# A minibinder for an Appr-1-p processing domain protein

The target was an Appr-1-p processing domain protein from Bacillaceae.

Target sequence: MNNNLDPTITTELNHFIENNMIAKVIKSLYLNESSESNLAPSPSFGNAFSNNNISAELDKRVKNVYSAQTLGEYIETLYQEKHKEDPLVLRRAGIDRAYKYKVVNNLIKPTKSKLLCFAIAFELDLEGTEKLLQKAGYTLVEENSVFDTIVCYFIRKGYYSGADIDIWLEEYDQPTIFSVA

Starting binder sequence: SEQAELRENLEILLILFKSQYKRLRALGKEKTADIAKRNVEMATSALENNDFTREEVKEFLSVSIALRDFIRAQ

The predicted pose of the binder on its target:
């Protein structure tokens, strides 16, 4: 059974990608030409900083770094939050146990693609996916990336089929995320 | 830089022309598909030679929009 390209979904996705990418090119070619900024949108940045405020703000930011949840810690919470068992998540993500062990224990930094495998396997929404990526210093930027556009579309629809995501990535000449190469 | 941004835009248009070509072939619109195919070839050559201007990229954009509108009218 290999009907991964539903004609209705195919048409909808092609329109979505095409519209977004054409709009991006129009903005780049025509609007950036005239929209170079003299805007001073700065809110009242001169609001009252005191020496006490600066010290307290710095201290708070340092404490936040020390107490920050690591990528591995977040992944561990997802098993409980999503009621998922490790063997199922690893099978769905296409990730072996040794790789998962290294990620959770901060022995390697996973690629963005591997983190998306985790996000799809846990069935995270867009907010959870962005949190996962940010823990490793990545982000999703739909308006500047065909890859991110496709991935975000599937996550918003709650359609967590890695094979179908990779088919659509290949259709638009993007690197796949579930074919372990 | 402006040239790097133009290159990125042309790369996006190339992706779109390839998708439009495939869709036009699937619709049986061979003459229009040939237009998409020629633009794939021209955009590929311009990228390989690093030989494109902003006005030329605007022309590629105009063709991609026309192909989009033609496909959607079918």

Every structure and binding outcome described here was predicted by computation, and none was measured.

## Trial 1: R23Q

Arg23, on the binder's first helix, formed a salt bridge with target Glu18. The R23Q variant was predicted to lose affinity, so the starting design remained the reference, meaning the best design so far. The variant could not be placed reliably on the target, perhaps because neutral glutamine cannot replace the charge pairing.

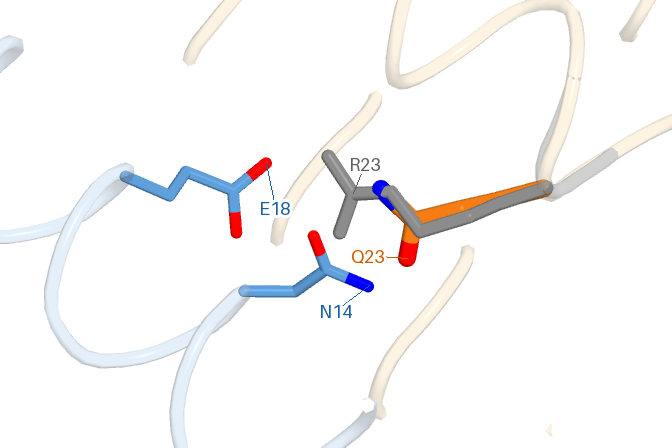
R23Q laid onto the earlier design's pose, with the old side chain gray, the new one orange, and target Asn14 and Glu18 blue. Here and below, any dashes link polar atoms that lie close in one sampled model; the discussion ignores those that don't recur across predictions.

## Trial 2: N9W

Binder Asn9, also on helix 1, hydrogen-bonded to target Lys24 and Ser28 and rested against Val25. By the prediction, N9W was a large loss for binding, and it was discarded. No dependable binding arrangement emerged, suggesting that a bulky ring was a poor substitute for the small polar amide.

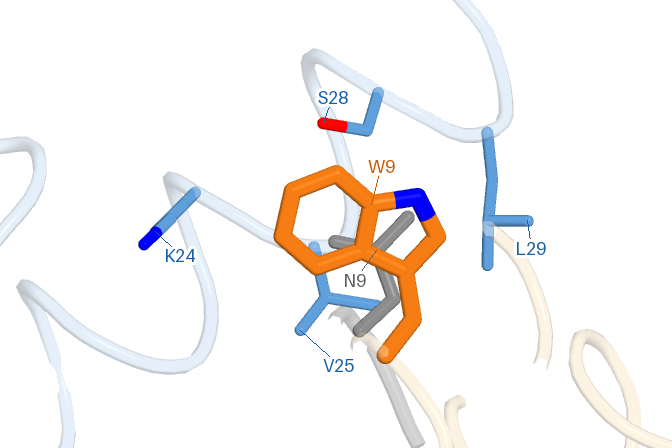
N9W beside target Lys24, Val25, Ser28 and Leu29.

## Trial 3: E55K

Glu55, on binder helix 3, had no lasting contact with the target. Modeling suggested that, upon E55K, the binder gained affinity, and this variant became the reference. Lys55 made no steady contact either, so the interface did not explain the gain.

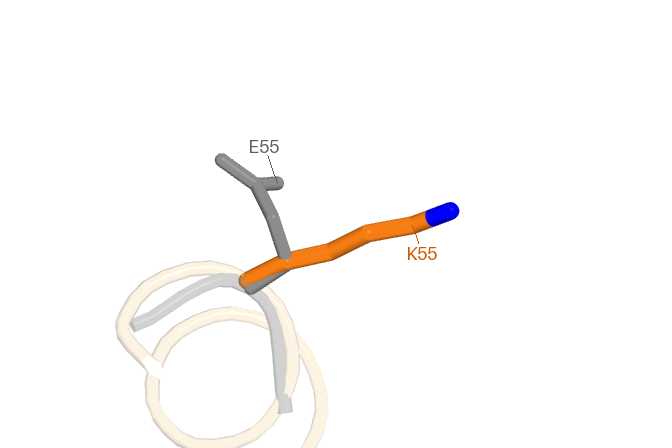
E55K, with no target residue near enough to be drawn.

## Trial 4: M42R+S64N

Binder Met42, on helix 2, had no regular partner on the target, while Ser64, on helix 3, grazed target Ile22. With M42R+S64N swapped in, the design ended up a stronger binder in the prediction, and both mutations joined E55K in the reference.

Arg42 found no partner, Asn64 still only brushed Ile22, and binder Gln20 lost its hydrogen bond to target Glu18. These contacts did not account for the improvement, and neither mutation could be credited alone.

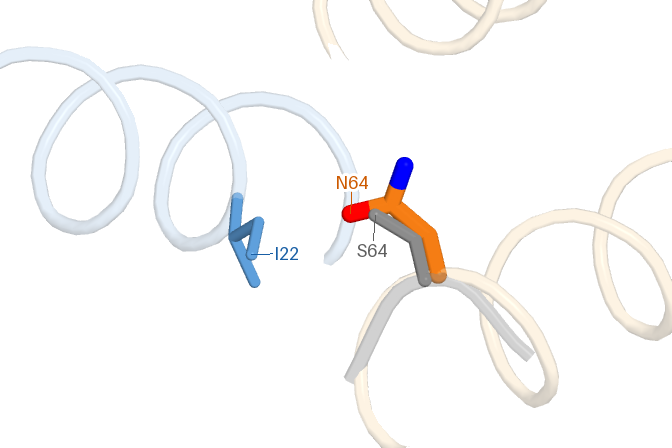
S64N next to target Ile22.

## Trial 5: L61K

Leu61, on binder helix 3, sat against target Val25, Ile26 and Leu29. Versus the reference, the L61K variant was predicted to be much the weaker binder and was dropped. Its position on the target was uncertain. Pressing a charge against this hydrophobic patch probably cost lysine its surrounding water without offering a salt bridge in return.

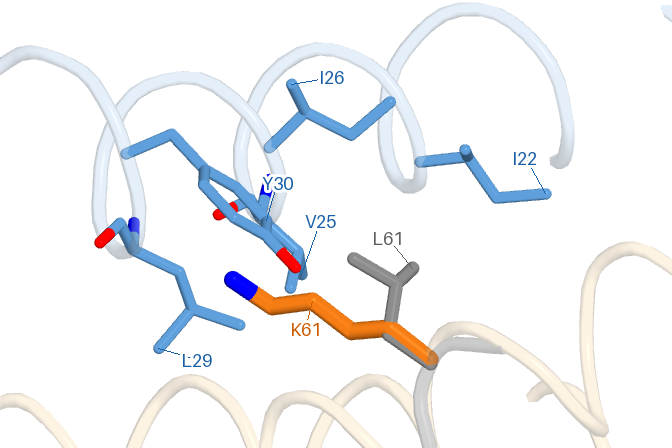
L61K laid onto the earlier design's pose, among target Ile22, Val25, Ile26, Leu29 and Tyr30.

## Trial 6: E8W

Glu8, on binder helix 1, made a salt bridge with target Lys24. The E8W variant lost predicted affinity and was not kept. Trp8 leaned on Lys24 and binder Asn9 reached target Leu29, but binder Ile12 and Arg54 no longer packed against target Lys24 and Glu33, respectively. Nonpolar contact with the lysine was apparently worth less than an opposite charge.

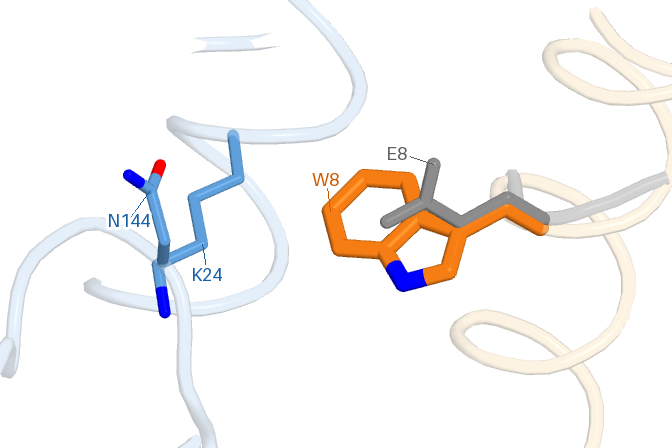
E8W with target Lys24 and Asn144.

## Trial 7: R72F

Arg72, on binder helix 3, lay against target His15, paired with Glu18 and hydrogen-bonded to Asn19. As computed, R72F was essentially a non-event for binding, and the reference kept its arginine.

Phe72 retained only the His15 contact, and binder Leu16 lost touch with target Ile22. New hydrogen bonds, from binder Gln20 to target Glu18 and from binder Arg68 to target Asn19, may have compensated.

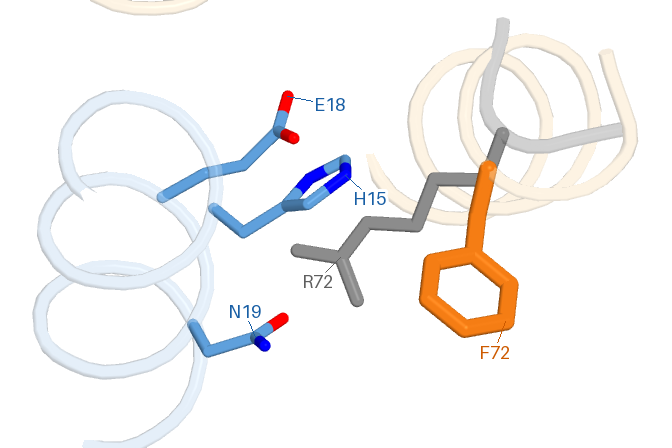
R72F beside target His15, Glu18 and Asn19.

## Trial 8: L16S

Leu16, on binder helix 1, nestled against target Glu18, Met21 and Ile22. Modeling suggested that L16S sharply reduced affinity, and the reference stood. Ser16 reached only Met21, although binder Gln20 regained its hydrogen bond to target Glu18. The short polar side chain probably left a largely hydrophobic space unfilled.

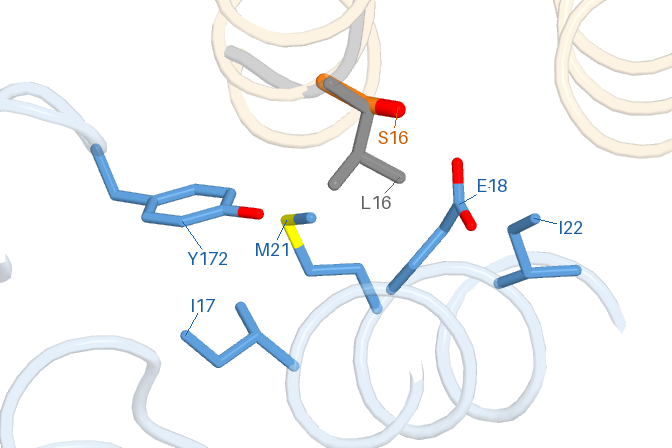
L16S among target Ile17, Glu18, Met21, Ile22 and Tyr172.

## Trial 9: L16V+S19T

This pair altered binder Leu16, with its contacts to target Glu18, Met21 and Ile22, and binder Ser19, which touched and hydrogen-bonded to target Tyr172. With L16V+S19T in place, the design came out a far weaker binder in the model and was set aside.

Val16 touched only Met21, and Thr19 stayed against Tyr172 without the hydrogen bond. Binder Gln20 again bonded to target Glu18. Valine's shorter reach, the missing bond to Tyr172, or both could have caused the loss.

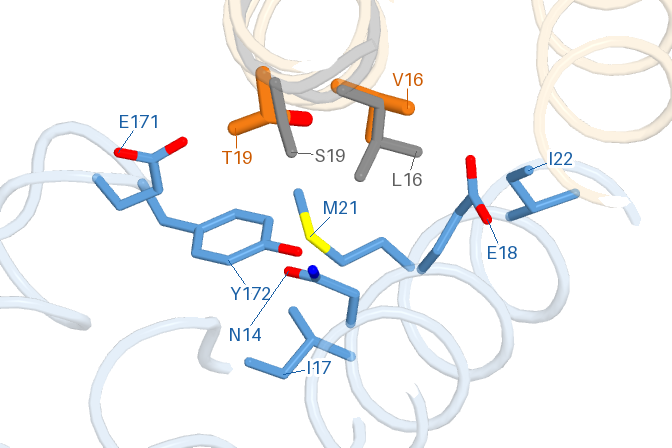
L16V+S19T with target residues including Glu18, Met21, Ile22 and Tyr172.

## Trial 10: N9W

N9W recurred in the updated reference, where binder Asn9 touched target Val25 and hydrogen-bonded to Ser28. Against that reference, the variant was the weaker binder by prediction, and Asn9 stayed.

This time Trp9 settled against target Val25, Ser28 and Leu29, but without the hydrogen bond. Binder Glu8 lost its salt bridge to target Lys24, and binder Leu13 its contact with Val25. The ring seemed to fit only at its neighbors' expense.

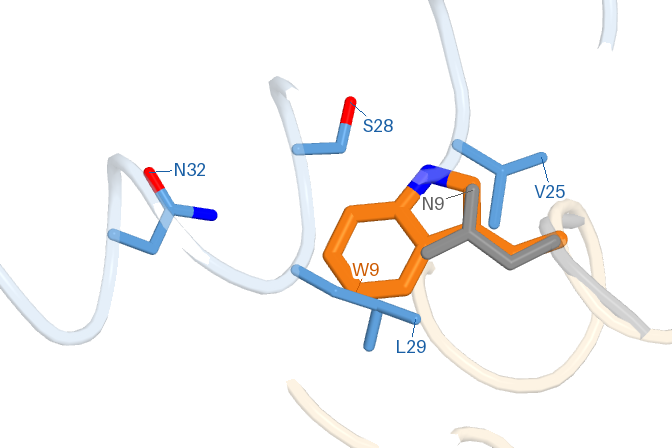
N9W beside target Val25, Ser28, Leu29 and Asn32.

## Trial 11: R68Y

Arg68, on binder helix 3, rested on target Glu18 and Ile22. The R68Y variant was computed to lose affinity and was rejected. Tyr68 kept both contacts and added target His15, while binder Gln20 bonded to Glu18.

However, binder Arg72 lost its salt bridge to Glu18, and binder Leu16 and Arg54 lost packing against target Ile22 and Glu33, respectively. These scattered losses may have outweighed the additions.

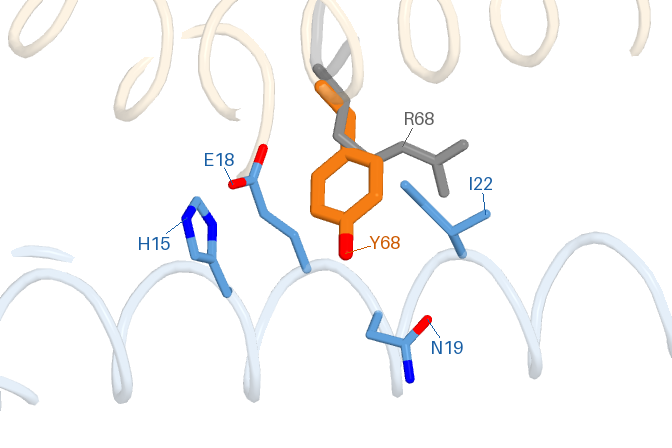
R68Y with target His15, Glu18, Asn19 and Ile22.

## Trial 12: I12Y+I65E

Binder Ile12, on helix 1, contacted target Met21, Lys24 and Val25, while binder Ile65, on helix 3, met target Ile22. The model made I12Y+I65E a loss for binding, and neither mutation was retained.

Tyr12 kept the old contacts and added target Val146, whereas Glu65 only skimmed target Ile22 and Ile26. Binder Ile15 gained contact with target Met21, and binder Gln20 bonded to target Glu18. A carboxylate beside hydrophobic residues was a plausible cause, though the mutations were not tested separately.

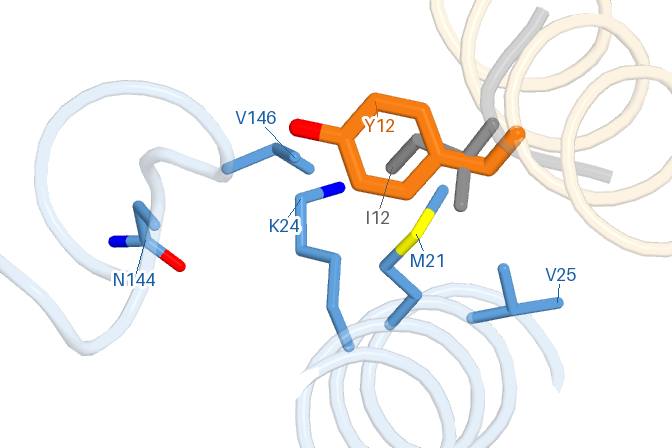
I12Y among target Met21, Lys24, Val25, Asn144 and Val146.

## Trial 13: R54N+K58W

On binder helix 3, Arg54 hydrogen-bonded to the backbone of target Leu29 and lay against Glu33 in a salt bridge. Binder Lys58 touched target Leu29 and Tyr30. Modeling indicated a steep fall in affinity upon R54N+K58W, so the reference was unchanged.

No trustworthy pose was obtained. Removing both long cationic side chains near Glu33 may have loosened this end of the interface, although tryptophan's bulk could also have contributed.

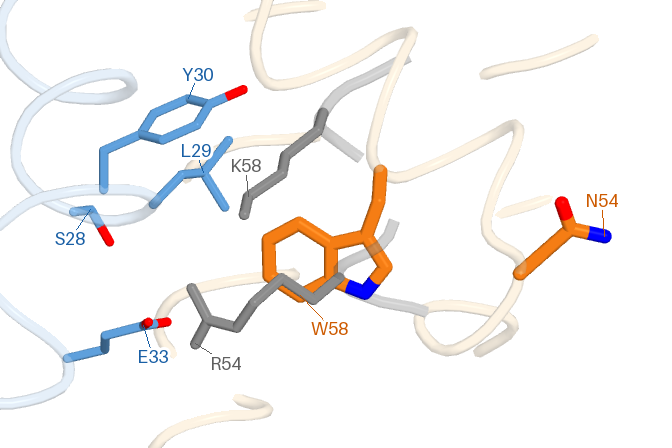
R54N+K58W laid onto the earlier design's pose, with target Ser28, Leu29, Tyr30 and Glu33.

## Trial 14: L16F+K22Q

Binder Leu16 contacted target Glu18, Met21 and Ile22. Farther along helix 1, Lys22 held target Glu171 through a salt bridge and a hydrogen bond to its backbone. Swapping in L16F+K22Q left a far weaker predicted binder, which was discarded.

Phe16 added target Ile17 and Tyr172 to leucine's contacts, but Gln22 had no steady partner, and binder Ser19 lost its hydrogen bond to Tyr172. Target Ile22 gained contact with binder Leu61 and lost it with Arg68. Crowding by the ring, the lost charge pair, or both may have been responsible.

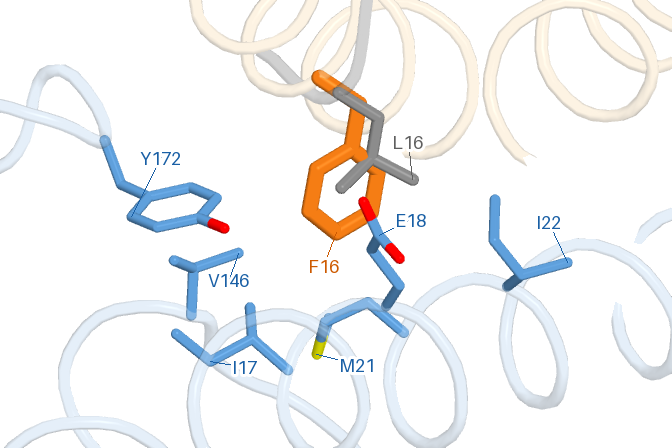
L16F among target Ile17, Glu18, Met21, Ile22, Val146 and Tyr172.

## Trial 15: I12D

Binder Ile12 lay across target Met21, Lys24 and Val25. Versus the reference, the I12D variant was expected to bind about equally well, and it was not adopted. Asp12 gave up Val25 but kept Met21 and formed a salt bridge with Lys24, while binder Leu16 reached target Ile17. The new charge pair probably offset the reduced packing.

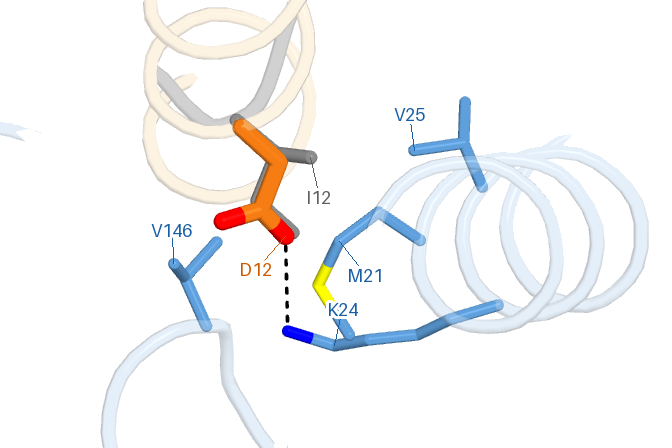
I12D with target Met21, Lys24, Val25 and Val146.

## Trial 16: K31E

Lys31, on binder helix 2, made no persistent contact with the target. The K31E variant gained predicted affinity and became the reference. Glu31 likewise had no steady target partner. An effect on the binder's own fold or charge distribution was possible, but the contacts offered no explanation.

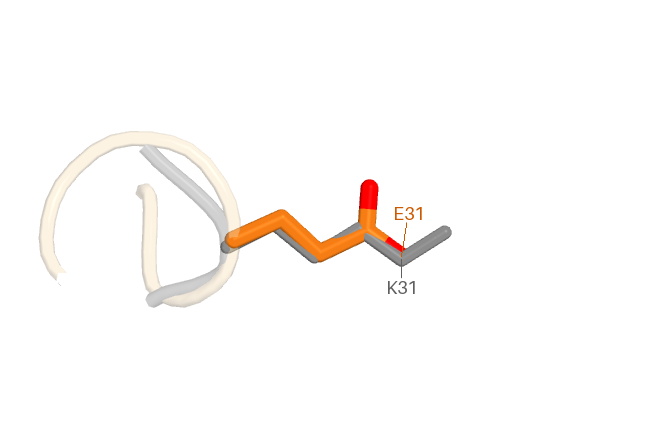
K31E, with no target residue close enough to show.

## Trial 17: L61W

Binder Leu61 still covered target Val25, Ile26 and Leu29. In the prediction, L61W was a severe loss for binding, and leucine was retained. The variant had no well-defined placement on the target. Together with L61K, this suggested that the site required moderate size as well as hydrophobic character.

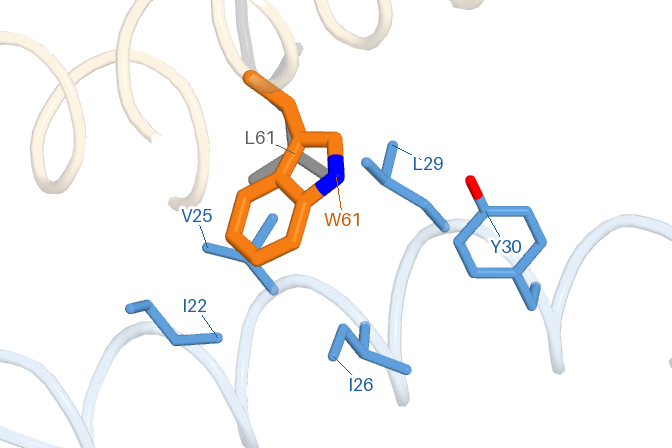
L61W among target Ile22, Val25, Ile26, Leu29 and Tyr30.

## The final design and the target's preferences

The best design carried K31E+M42R+E55K+S64N. It was predicted to bind far better than the starting design, with a confidently modeled interface.

Final binder sequence: SEQAELRENLEILLILFKSQYKRLRALGKEETADIAKRNVERATSALENNDFTRKEVKEFLSVNIALRDFIRAQ

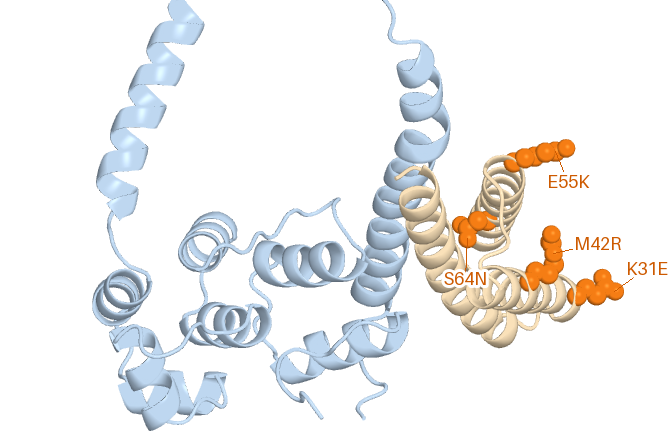
The final complex, with the target pale blue, the binder pale orange, and side chains that differ from the start as orange spheres.

The gains came from mutations outside the interface or at its edge, for reasons the contacts did not reveal. Within the interface, the predictions favored preserving the aliphatic core that binder helices 1 and 3 presented to target Met21, Ile22, Val25, Ile26 and Leu29. Leucine was preferred at binder positions 16 and 61, with Ile12, Leu13, Val57 and Ile65 alongside.

Around that core, the predictions favored complementary charges: binder Glu8 for target Lys24, and binder Arg23 for target Glu18. Small, polar Asn9 suited target Ser28. Paired mutations gave less direct support to binder Ser19 near target Tyr172, Lys22 near target Glu171, and Arg54 and Lys58 near target Leu29 and Glu33. The binder tolerated aspartate at position 12 and phenylalanine at 72, in each case with new polar contacts appearing.

By these predictions, the binder changes to avoid were shrinking Leu16, placing charge or bulk at position 61, removing the charge of Arg23, and introducing large aromatic rings at positions 8, 9 or 68, even where a ring touched more of the target.